# An antibody Fv against a Rhizobium AsnC family regulator

A glutamate in a loop of the target sits where the antibody's heavy and light chains meet, surrounded by polar and aromatic side chains. The target is an AsnC family transcriptional regulator from Rhizobium, possibly a single domain of it. Every structure and binding effect described here is predicted by computation, not measured.

Target sequence: MHPIFVQLQCAPGKTYEVADAVYQTELVSELYSTSGEYDLMLKVYIQEGQDIGKFINDNIANIPGIVRSLTTLTFKAF

Starting Fv: VH: QVQLVESGGGVVQPGRSLRLSCASSGFTLSDYNIHWVRQPPGKGLEWVAFIPYDGGKSYYSDSVKGRFTISRDNSKNTVYLQMNSLRAEDTALYYCARAARKEGTSVFYDYWGQGTLVTVSS VL: EIVLTQSPSSLSASVQDRVTITCRASQVVLSFLAWFQQKPGKAPKLLIYAADNLQSGVPSRFRGSGSGTDFTLTISSLQPEDFATYYCQQSLYPPRTFGGGTKVDIK

Modelled complex:
Amino acid sequence: MHPIFVQLQCAPGKTYEVADAVYQTELVSELYSTSGEYDLMLKVYIQEGQDIGKFINDNIANIPGIVRSLTTLTFKAF
Amino acid sequence: QVQLVESGGGVVQPGRSLRLSCASSGFTLSDYNIHWVRQPPGKGLEWVAFIPYDGGKSYYSDSVKGRFTISRDNSKNTVYLQMNSLRAEDTALYYCARAARKEGTSVFYDYWGQGTLVTVSS
Amino acid sequence: EIVLTQSPSSLSASVQDRVTITCRASQVVLSFLAWFQQKPGKAPKLLIYAADNLQSGVPSRFRGSGSGTDFTLTISSLQPEDFATYYCQQSLYPPRTFGGGTKVDIK
């Protein structure tokens, strides 16, 4: 078991609204505001064998105010 | 002061429908996710469904997907569980629970109603 | 889904006894584990969240410990009002799942 990371770029002025909506899905273990190209970093624990693309599309990507997202898979914790 | 009160339970035959209500008071319902959790008589607790604070996408356990629909009317301080195509295994005491979350933790149920009993038997 | 195995399923104890209840998860749940108390005919009541944090208004004789897969609820000096069934619950992975319960009875 290990996490994936999802970065979200939010529409201007929408970062806190998106953060609140993400927080309320109850699917994300950690949520941070970030600098750079993206505004939010999500840490999400996924069950082995789960369709990650479908999970993101069904639960995260449909939140109003998200401009784009980047999902980073992980393979090993050190 | 925070209260959740379930109603609408009863005895029904398999295949029939019931609608449960969860009336809230003492807090702003539109700030909270609400869950339904059930407990078959003499058995443990089983999560059923939840609805986000704004009435967005709802989530269901595999055992009830396609048969149950959770909804909310924040202006009436009420959450509903529409239960269709009821089966004997749906017999349980149904609780609604308020979901709370603290920074760095997961969701936990800080307030529960008293439950409403649904009995599905022929 | 994650299975939580509680042990023992039941126990008998006397007032002032130290009681220890365990919960083992089928996968690592980190510290995303809660403990609930349920008295007959009543709704569950939250005791412990995030493995070891005492909920407001819960007596300090209740203590949660553990992380990963192995968790413990300890009641340091059992009181008459503590005879109940106790459930653990994980919230790291959907769906949220509960342990099977541990019934604490009067000896």

Numbering runs sequentially along each chain, rather than by an antibody scheme, so the central glutamate is Glu26. Each variant is made from the template, the best design so far, and compared with it.

## Around Glu26 and the neighboring helices

The first variant combines heavy-chain His35→Tyr and Arg101→Phe with light-chain Leu92→Met. His35 hydrogen-bonds to target Glu26, Arg101 rests against target Tyr23, and Leu92 against target Tyr45. The variant ranks lower and has no reliable pose. Tyrosine may be too long to replace histidine beside the carboxylate, though any of the mutations could be responsible.

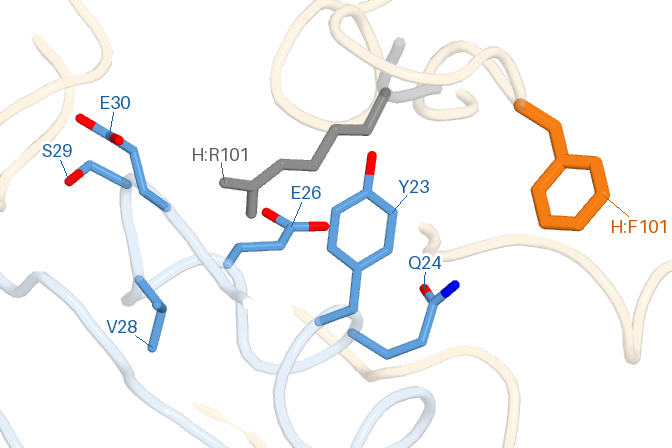
Heavy-chain Arg101→Phe, overlaid on the template's pose near target Tyr23, Val28 and Ser29, with the old side chain gray, the new one orange and target residues blue. Throughout, dashed lines are the polar contacts of just the one model drawn; the text counts only contacts that most of the models share.

Next come heavy-chain Asn33→Gly and Tyr53→Met. Asn33 hydrogen-bonds to target Glu26 and the Gln24 backbone, while Tyr53 bonds to target Asp20 and lies against Gln24. This is a poorer predicted binder, and its placement is uncertain. Neither replacement side chain can donate a hydrogen bond, a likely handicap against an acidic surface.

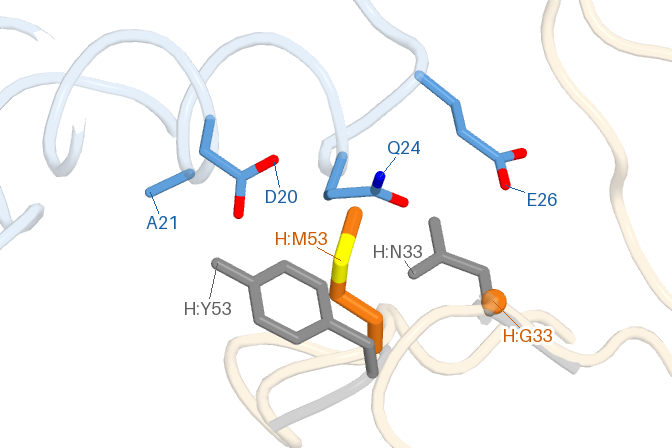
Heavy-chain Asn33→Gly and Tyr53→Met, overlaid on the template's pose by target Asp20, Gln24 and Glu26.

Heavy-chain Lys57→Asp is paired with light-chain Pro94→Ser. The lysine bonds to the backbone of target Asp58, and the proline touches target Leu27. Predicted affinity is lower, again without a dependable pose. Plausibly, aspartate is repelled by Asp58, or serine offers Leu27 too little nonpolar surface.

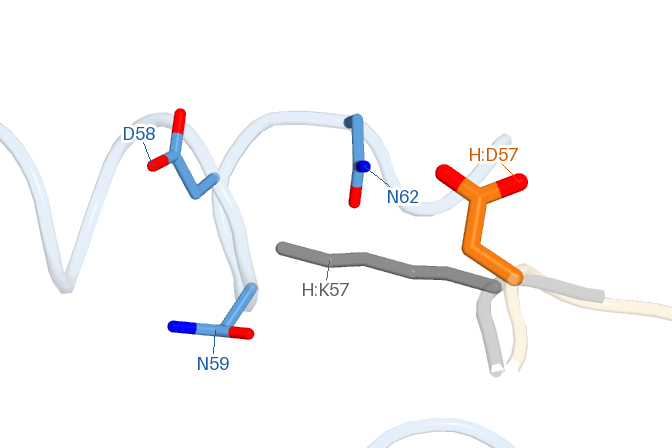
Heavy-chain Lys57→Asp, overlaid on the template's pose near target Asp58, Asn59 and Asn62.

## The Tyr45 patch and the third CDR loops

Heavy-chain Tyr59→Asn and light-chain Tyr93→Ile each replace an aromatic ring. Tyr59 covers target Leu27 and bonds to target Asn59; Tyr93 spreads over target Met1, Tyr45, Ile46 and Gln47. The ranking is about the same. The new asparagine only grazes Leu27, and the isoleucine keeps the patch except for Ile46. Neither ring appears essential.

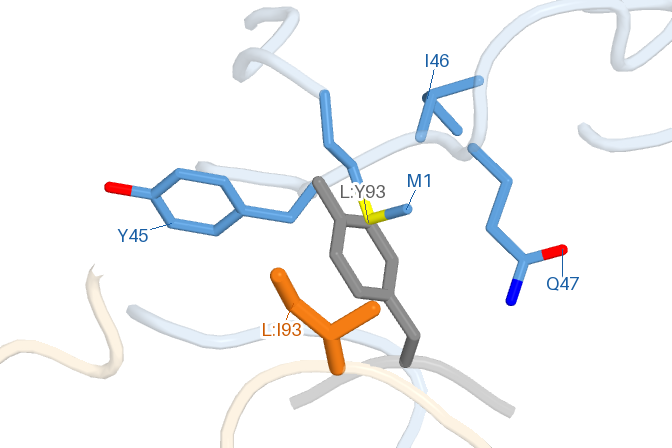
Light-chain Tyr93→Ile with target Met1, Tyr45, Ile46 and Gln47.

Another variant carries heavy-chain Glu103→Met, at a residue that just brushes target Tyr23, and light-chain Leu92→Ile, against target Tyr45. Predicted affinity is essentially unchanged. Methionine stays peripheral, and isoleucine adds contact with target Met1 while light-chain Tyr93 loses Ile46, perhaps an even trade.

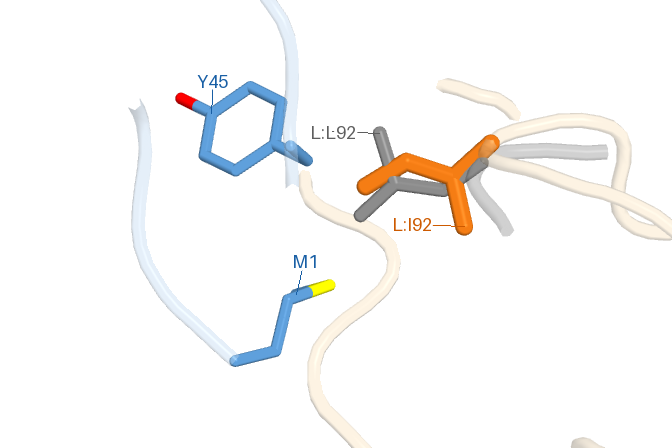
Light-chain Leu92→Ile beside target Met1 and Tyr45.

Light-chain Tyr93→Trp alone enlarges the ring lying over target Met1 and Tyr45 through Gln47. It ranks level with the template. Tryptophan keeps Met1, Tyr45 and Ile46 but gives up Gln47, so the extra bulk seems to add little.

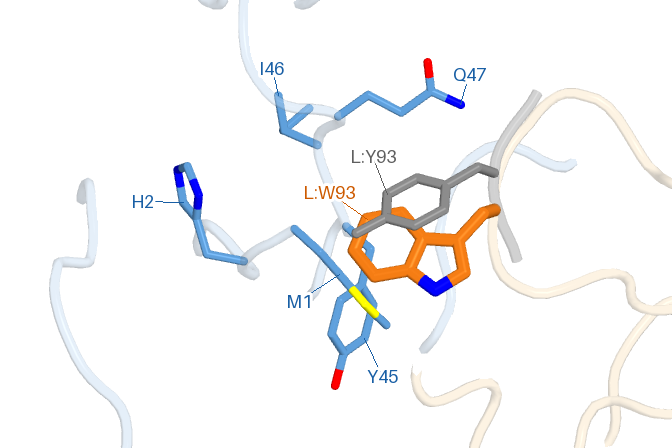
Light-chain Tyr93→Trp with target Met1, His2, Tyr45, Ile46 and Gln47.

In the heavy chain, Glu103→Trp changes the residue skimming target Tyr23, and Val107→Lys changes one pressed against target Glu26. The pair is predicted to destabilize the complex, and no trustworthy pose emerges. Lysine might seem a natural partner for glutamate, but Glu26 already pairs with light-chain Arg96. Another long cation could crowd it, or the tryptophan may fit badly.

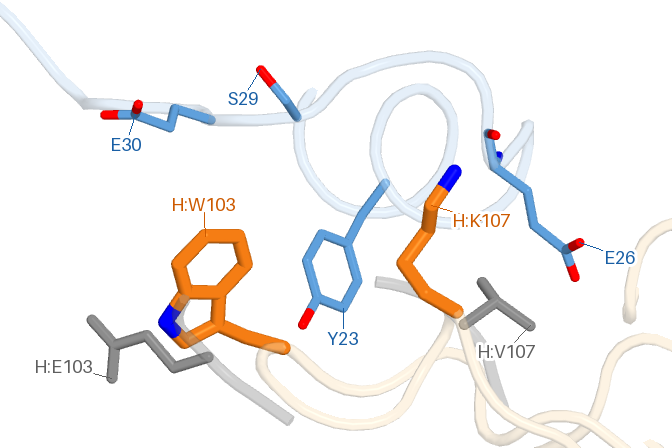
Heavy-chain Glu103→Trp and Val107→Lys, overlaid on the template's pose near target Tyr23, Glu26, Ser29 and Glu30.

Light-chain Tyr93→Ala cuts the ring over the target's Tyr45 patch back to a methyl group. The variant ranks about equally, although its pose is uncertain. With that caveat, the ring seems to contribute less than its broad footprint suggests.

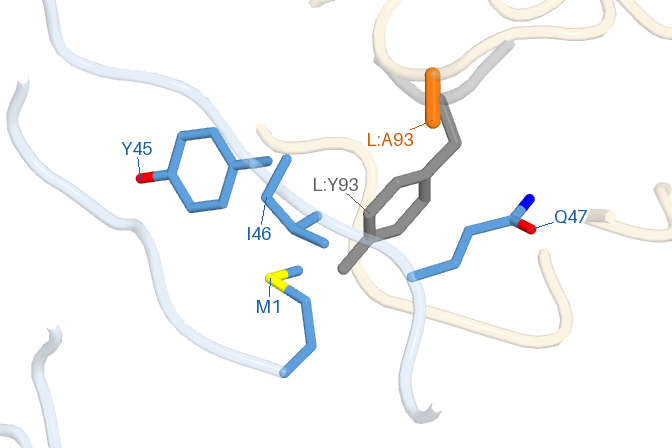
Light-chain Tyr93→Ala, overlaid on the template's pose by target Met1, Tyr45, Ile46 and Gln47.

## Leu27, Gln24 and the rim of the site

Light-chain Pro94→Leu alters the residue touching target Leu27. Predicted affinity is higher, and this variant becomes the template. Leucine also meets Leu27, and the pose shifts. A longer hydrophobic side chain may fit that partner more closely, although releasing proline's backbone constraint could matter too.

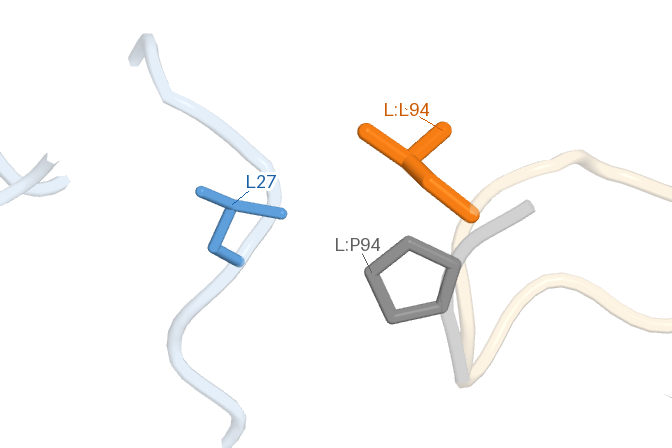
Light-chain Pro94→Leu next to target Leu27.

Heavy-chain Tyr53→Gly removes a side chain that bonds to target Asp20 and lies against both Asp20 and Gln24. The result is inferior by the score. Glycine makes no lasting contact, and the pose moves. This lone mutation suggests that the ring and its hydroxyl help seat the antibody on the helix, consistent with the earlier methionine variant.

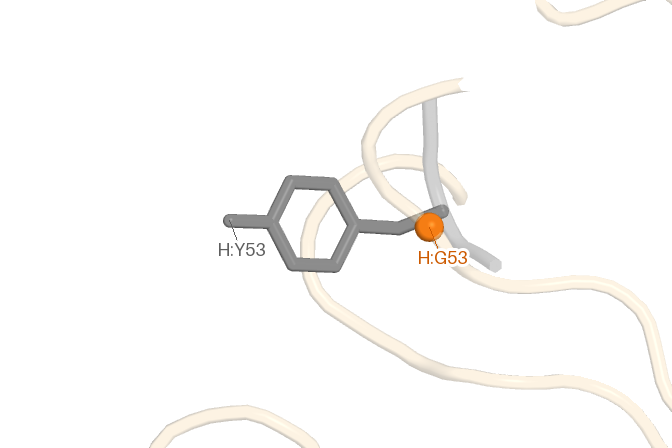
Heavy-chain Tyr53→Gly, with the template overlaid on the new pose and no target residue near enough to draw.

Heavy-chain Phe50→His and light-chain Leu30→Tyr change residues resting on target Glu26 and Tyr45, respectively. The variant is a much poorer predicted binder, with no reliable pose. Histidine may disturb the packing around Glu26, or tyrosine may crowd Tyr45; the pair cannot separate these explanations.

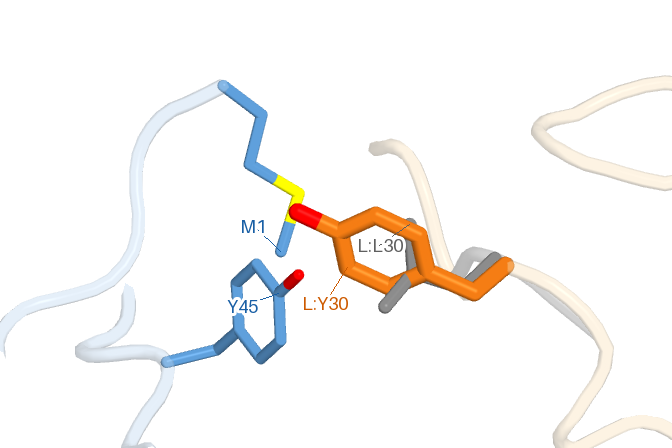
Light-chain Leu30→Tyr, overlaid on the template's pose beside target Met1 and Tyr45.

Heavy-chain Asn33→Tyr comes with light-chain Tyr93→Ser. Asn33 bonds to target Glu26 and the Gln24 backbone, and Tyr93 now contacts target Tyr45 through Gln47. This variant ranks lower. In a shifted pose, Tyr33 and heavy-chain Ala100 lean on Glu26, but the asparagine's hydrogen bonds are gone and Ser93 has no steady partner. Given the earlier tolerance at light-chain 93, losing those bonds is the likelier cause.

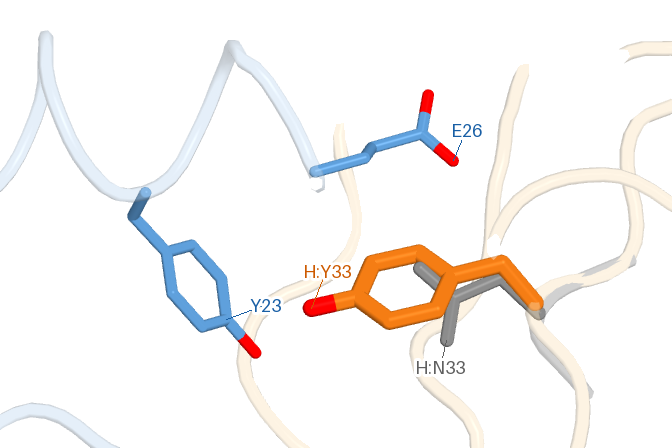
Heavy-chain Asn33→Tyr near target Tyr23 and Glu26, with the template overlaid on the new pose.

## Heavy-chain loops and their light-chain neighbors

The next variant combines heavy-chain Asp54→Ser, Ala99→Val and Ser106→Met. Asp54 bonds to target Gln24, Ala99 grazes target Glu26, and Ser106 has no stable contact. It ranks far higher and becomes the template, with all three mutations.

Ser54 bonds to Gln24 through both backbone and side chain, while Val99 and Met106 remain marginal to the interface. The pose shifts, bringing heavy-chain Phe50 against target Thr25 and heavy-chain Tyr53 against target Tyr23. Better seating of the loops is a plausible reason, but no single mutation can be credited.

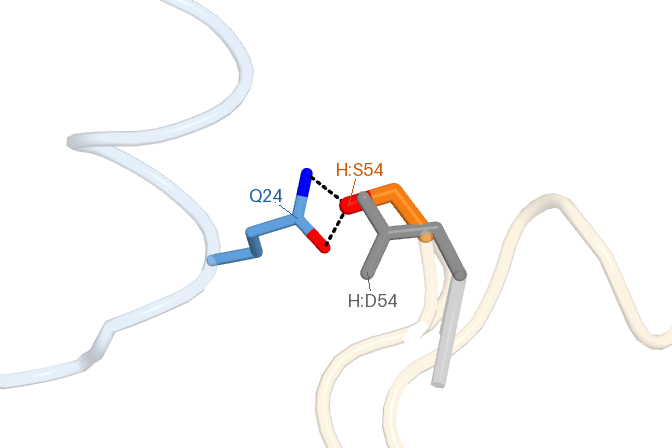
Heavy-chain Asp54→Ser beside target Gln24.

Heavy-chain Ser54→Asp and Thr105→Ser are then joined by light-chain Tyr93→Phe. Ser54 bonds to target Gln24, Thr105 touches target Tyr23 and bonds to the Val28 and Ser29 backbone, and Tyr93 meets target Tyr45 and Gln47. Predicted affinity hardly changes, so the template stays. Asp54 keeps the Gln24 bonds, Ser105 retains the Val28 bond, and Phe93 also reaches Met1 and Ile46. Unless effects cancel, Ser54 is probably not the main source of the preceding gain.

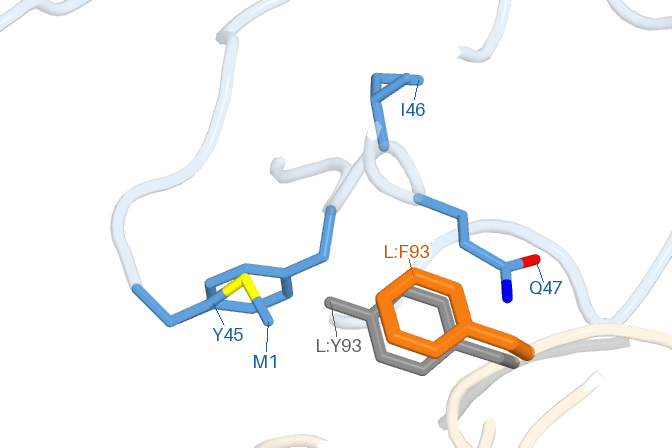
Light-chain Tyr93→Phe with target Met1, Tyr45, Ile46 and Gln47.

Heavy-chain Ala100→Val and Val107→Pro replace a residue brushing target Tyr23 and one lying against target Glu26. Together they are predicted to stabilize the complex, and both enter the template.

Pro107 stays against Glu26, whereas Val100 has no steady contact. Heavy-chain Arg101 gains bonds to the target's Val28 and Ser29 backbone, and heavy-chain Met106 reaches target Leu27. Meanwhile heavy-chain Tyr53 leaves target Tyr23, and light-chain Phe32 leaves target Ser29. Proline and branched valine both restrict the backbone, so they may hold CDR-H3 in a more complementary shape.

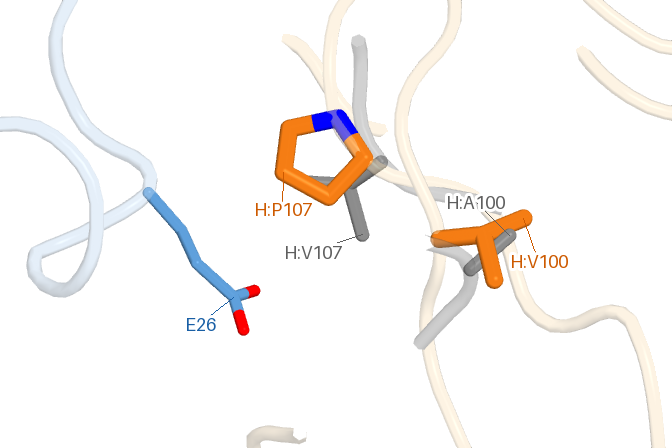
Heavy-chain Ala100→Val and Val107→Pro near target Glu26.

Light-chain Leu30→Arg, Tyr93→Asn and Arg96→Thr are tested together. Leu30 and Tyr93 cover the target's Met1 and Tyr45 patch, and Arg96 forms a salt bridge with target Glu26 and bonds to its backbone. The variant is inferior by the score. Arg30 bonds to Tyr45 and Asn93 to its backbone, but Thr96 makes no lasting contact. The new bonds probably fail to repay the lost salt bridge, though reduced packing at Met1 may contribute.

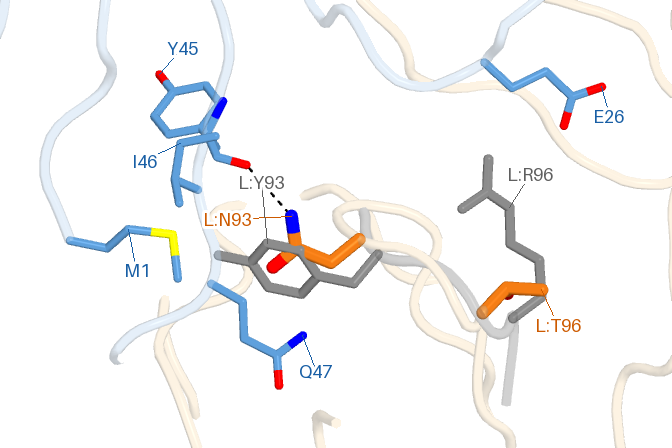
Light-chain Tyr93→Asn and Arg96→Thr with target Met1, Glu26, Tyr45, Ile46 and Gln47.

## The assembled interface

The best design carries light-chain Pro94→Leu and heavy-chain Asp54→Ser, Ala99→Val, Ala100→Val, Ser106→Met and Val107→Pro. It ranks far higher than the starting Fv, and its interface is predicted with confidence.

Final Fv: VH: QVQLVESGGGVVQPGRSLRLSCASSGFTLSDYNIHWVRQPPGKGLEWVAFIPYSGGKSYYSDSVKGRFTISRDNSKNTVYLQMNSLRAEDTALYYCARVVRKEGTMPFYDYWGQGTLVTVSS VL: EIVLTQSPSSLSASVQDRVTITCRASQVVLSFLAWFQQKPGKAPKLLIYAADNLQSGVPSRFRGSGSGTDFTLTISSLQPEDFATYYCQQSLYLPRTFGGGTKVDIK

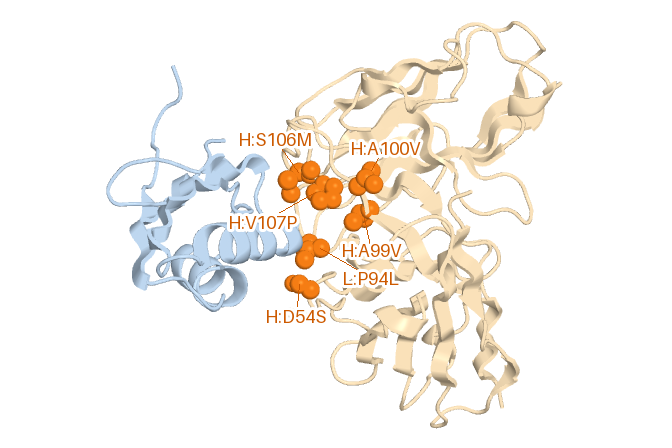
The final complex, with the target pale blue, the binder pale orange and side chains that differ from the start as orange spheres.

## What the target asks of a binder

The predictions favor surrounding target Glu26 with hydrogen-bond donors at heavy-chain Asn33 and His35, a positive charge at light-chain Arg96, and nonpolar packing from heavy-chain Phe50 and Pro107. Much of this evidence comes from combined mutations.

Single mutations support a tyrosine at heavy-chain 53, facing target Asp20 and Gln24, and a leucine at light-chain 94, against target Leu27. In CDR-H3, the favored combination is Val99, Val100, Met106 and Pro107, with Arg101 bonding to the target backbone.

The Tyr45 patch seems more forgiving, as light-chain 93 accepts varied nonpolar side chains without gain. The predictions argue against removing Glu26's polar partners or crowding it with long side chains. More tentatively, they disfavor an acid at heavy-chain 57, near target Asp58, and replacing light-chain Leu30 with something larger and more polar.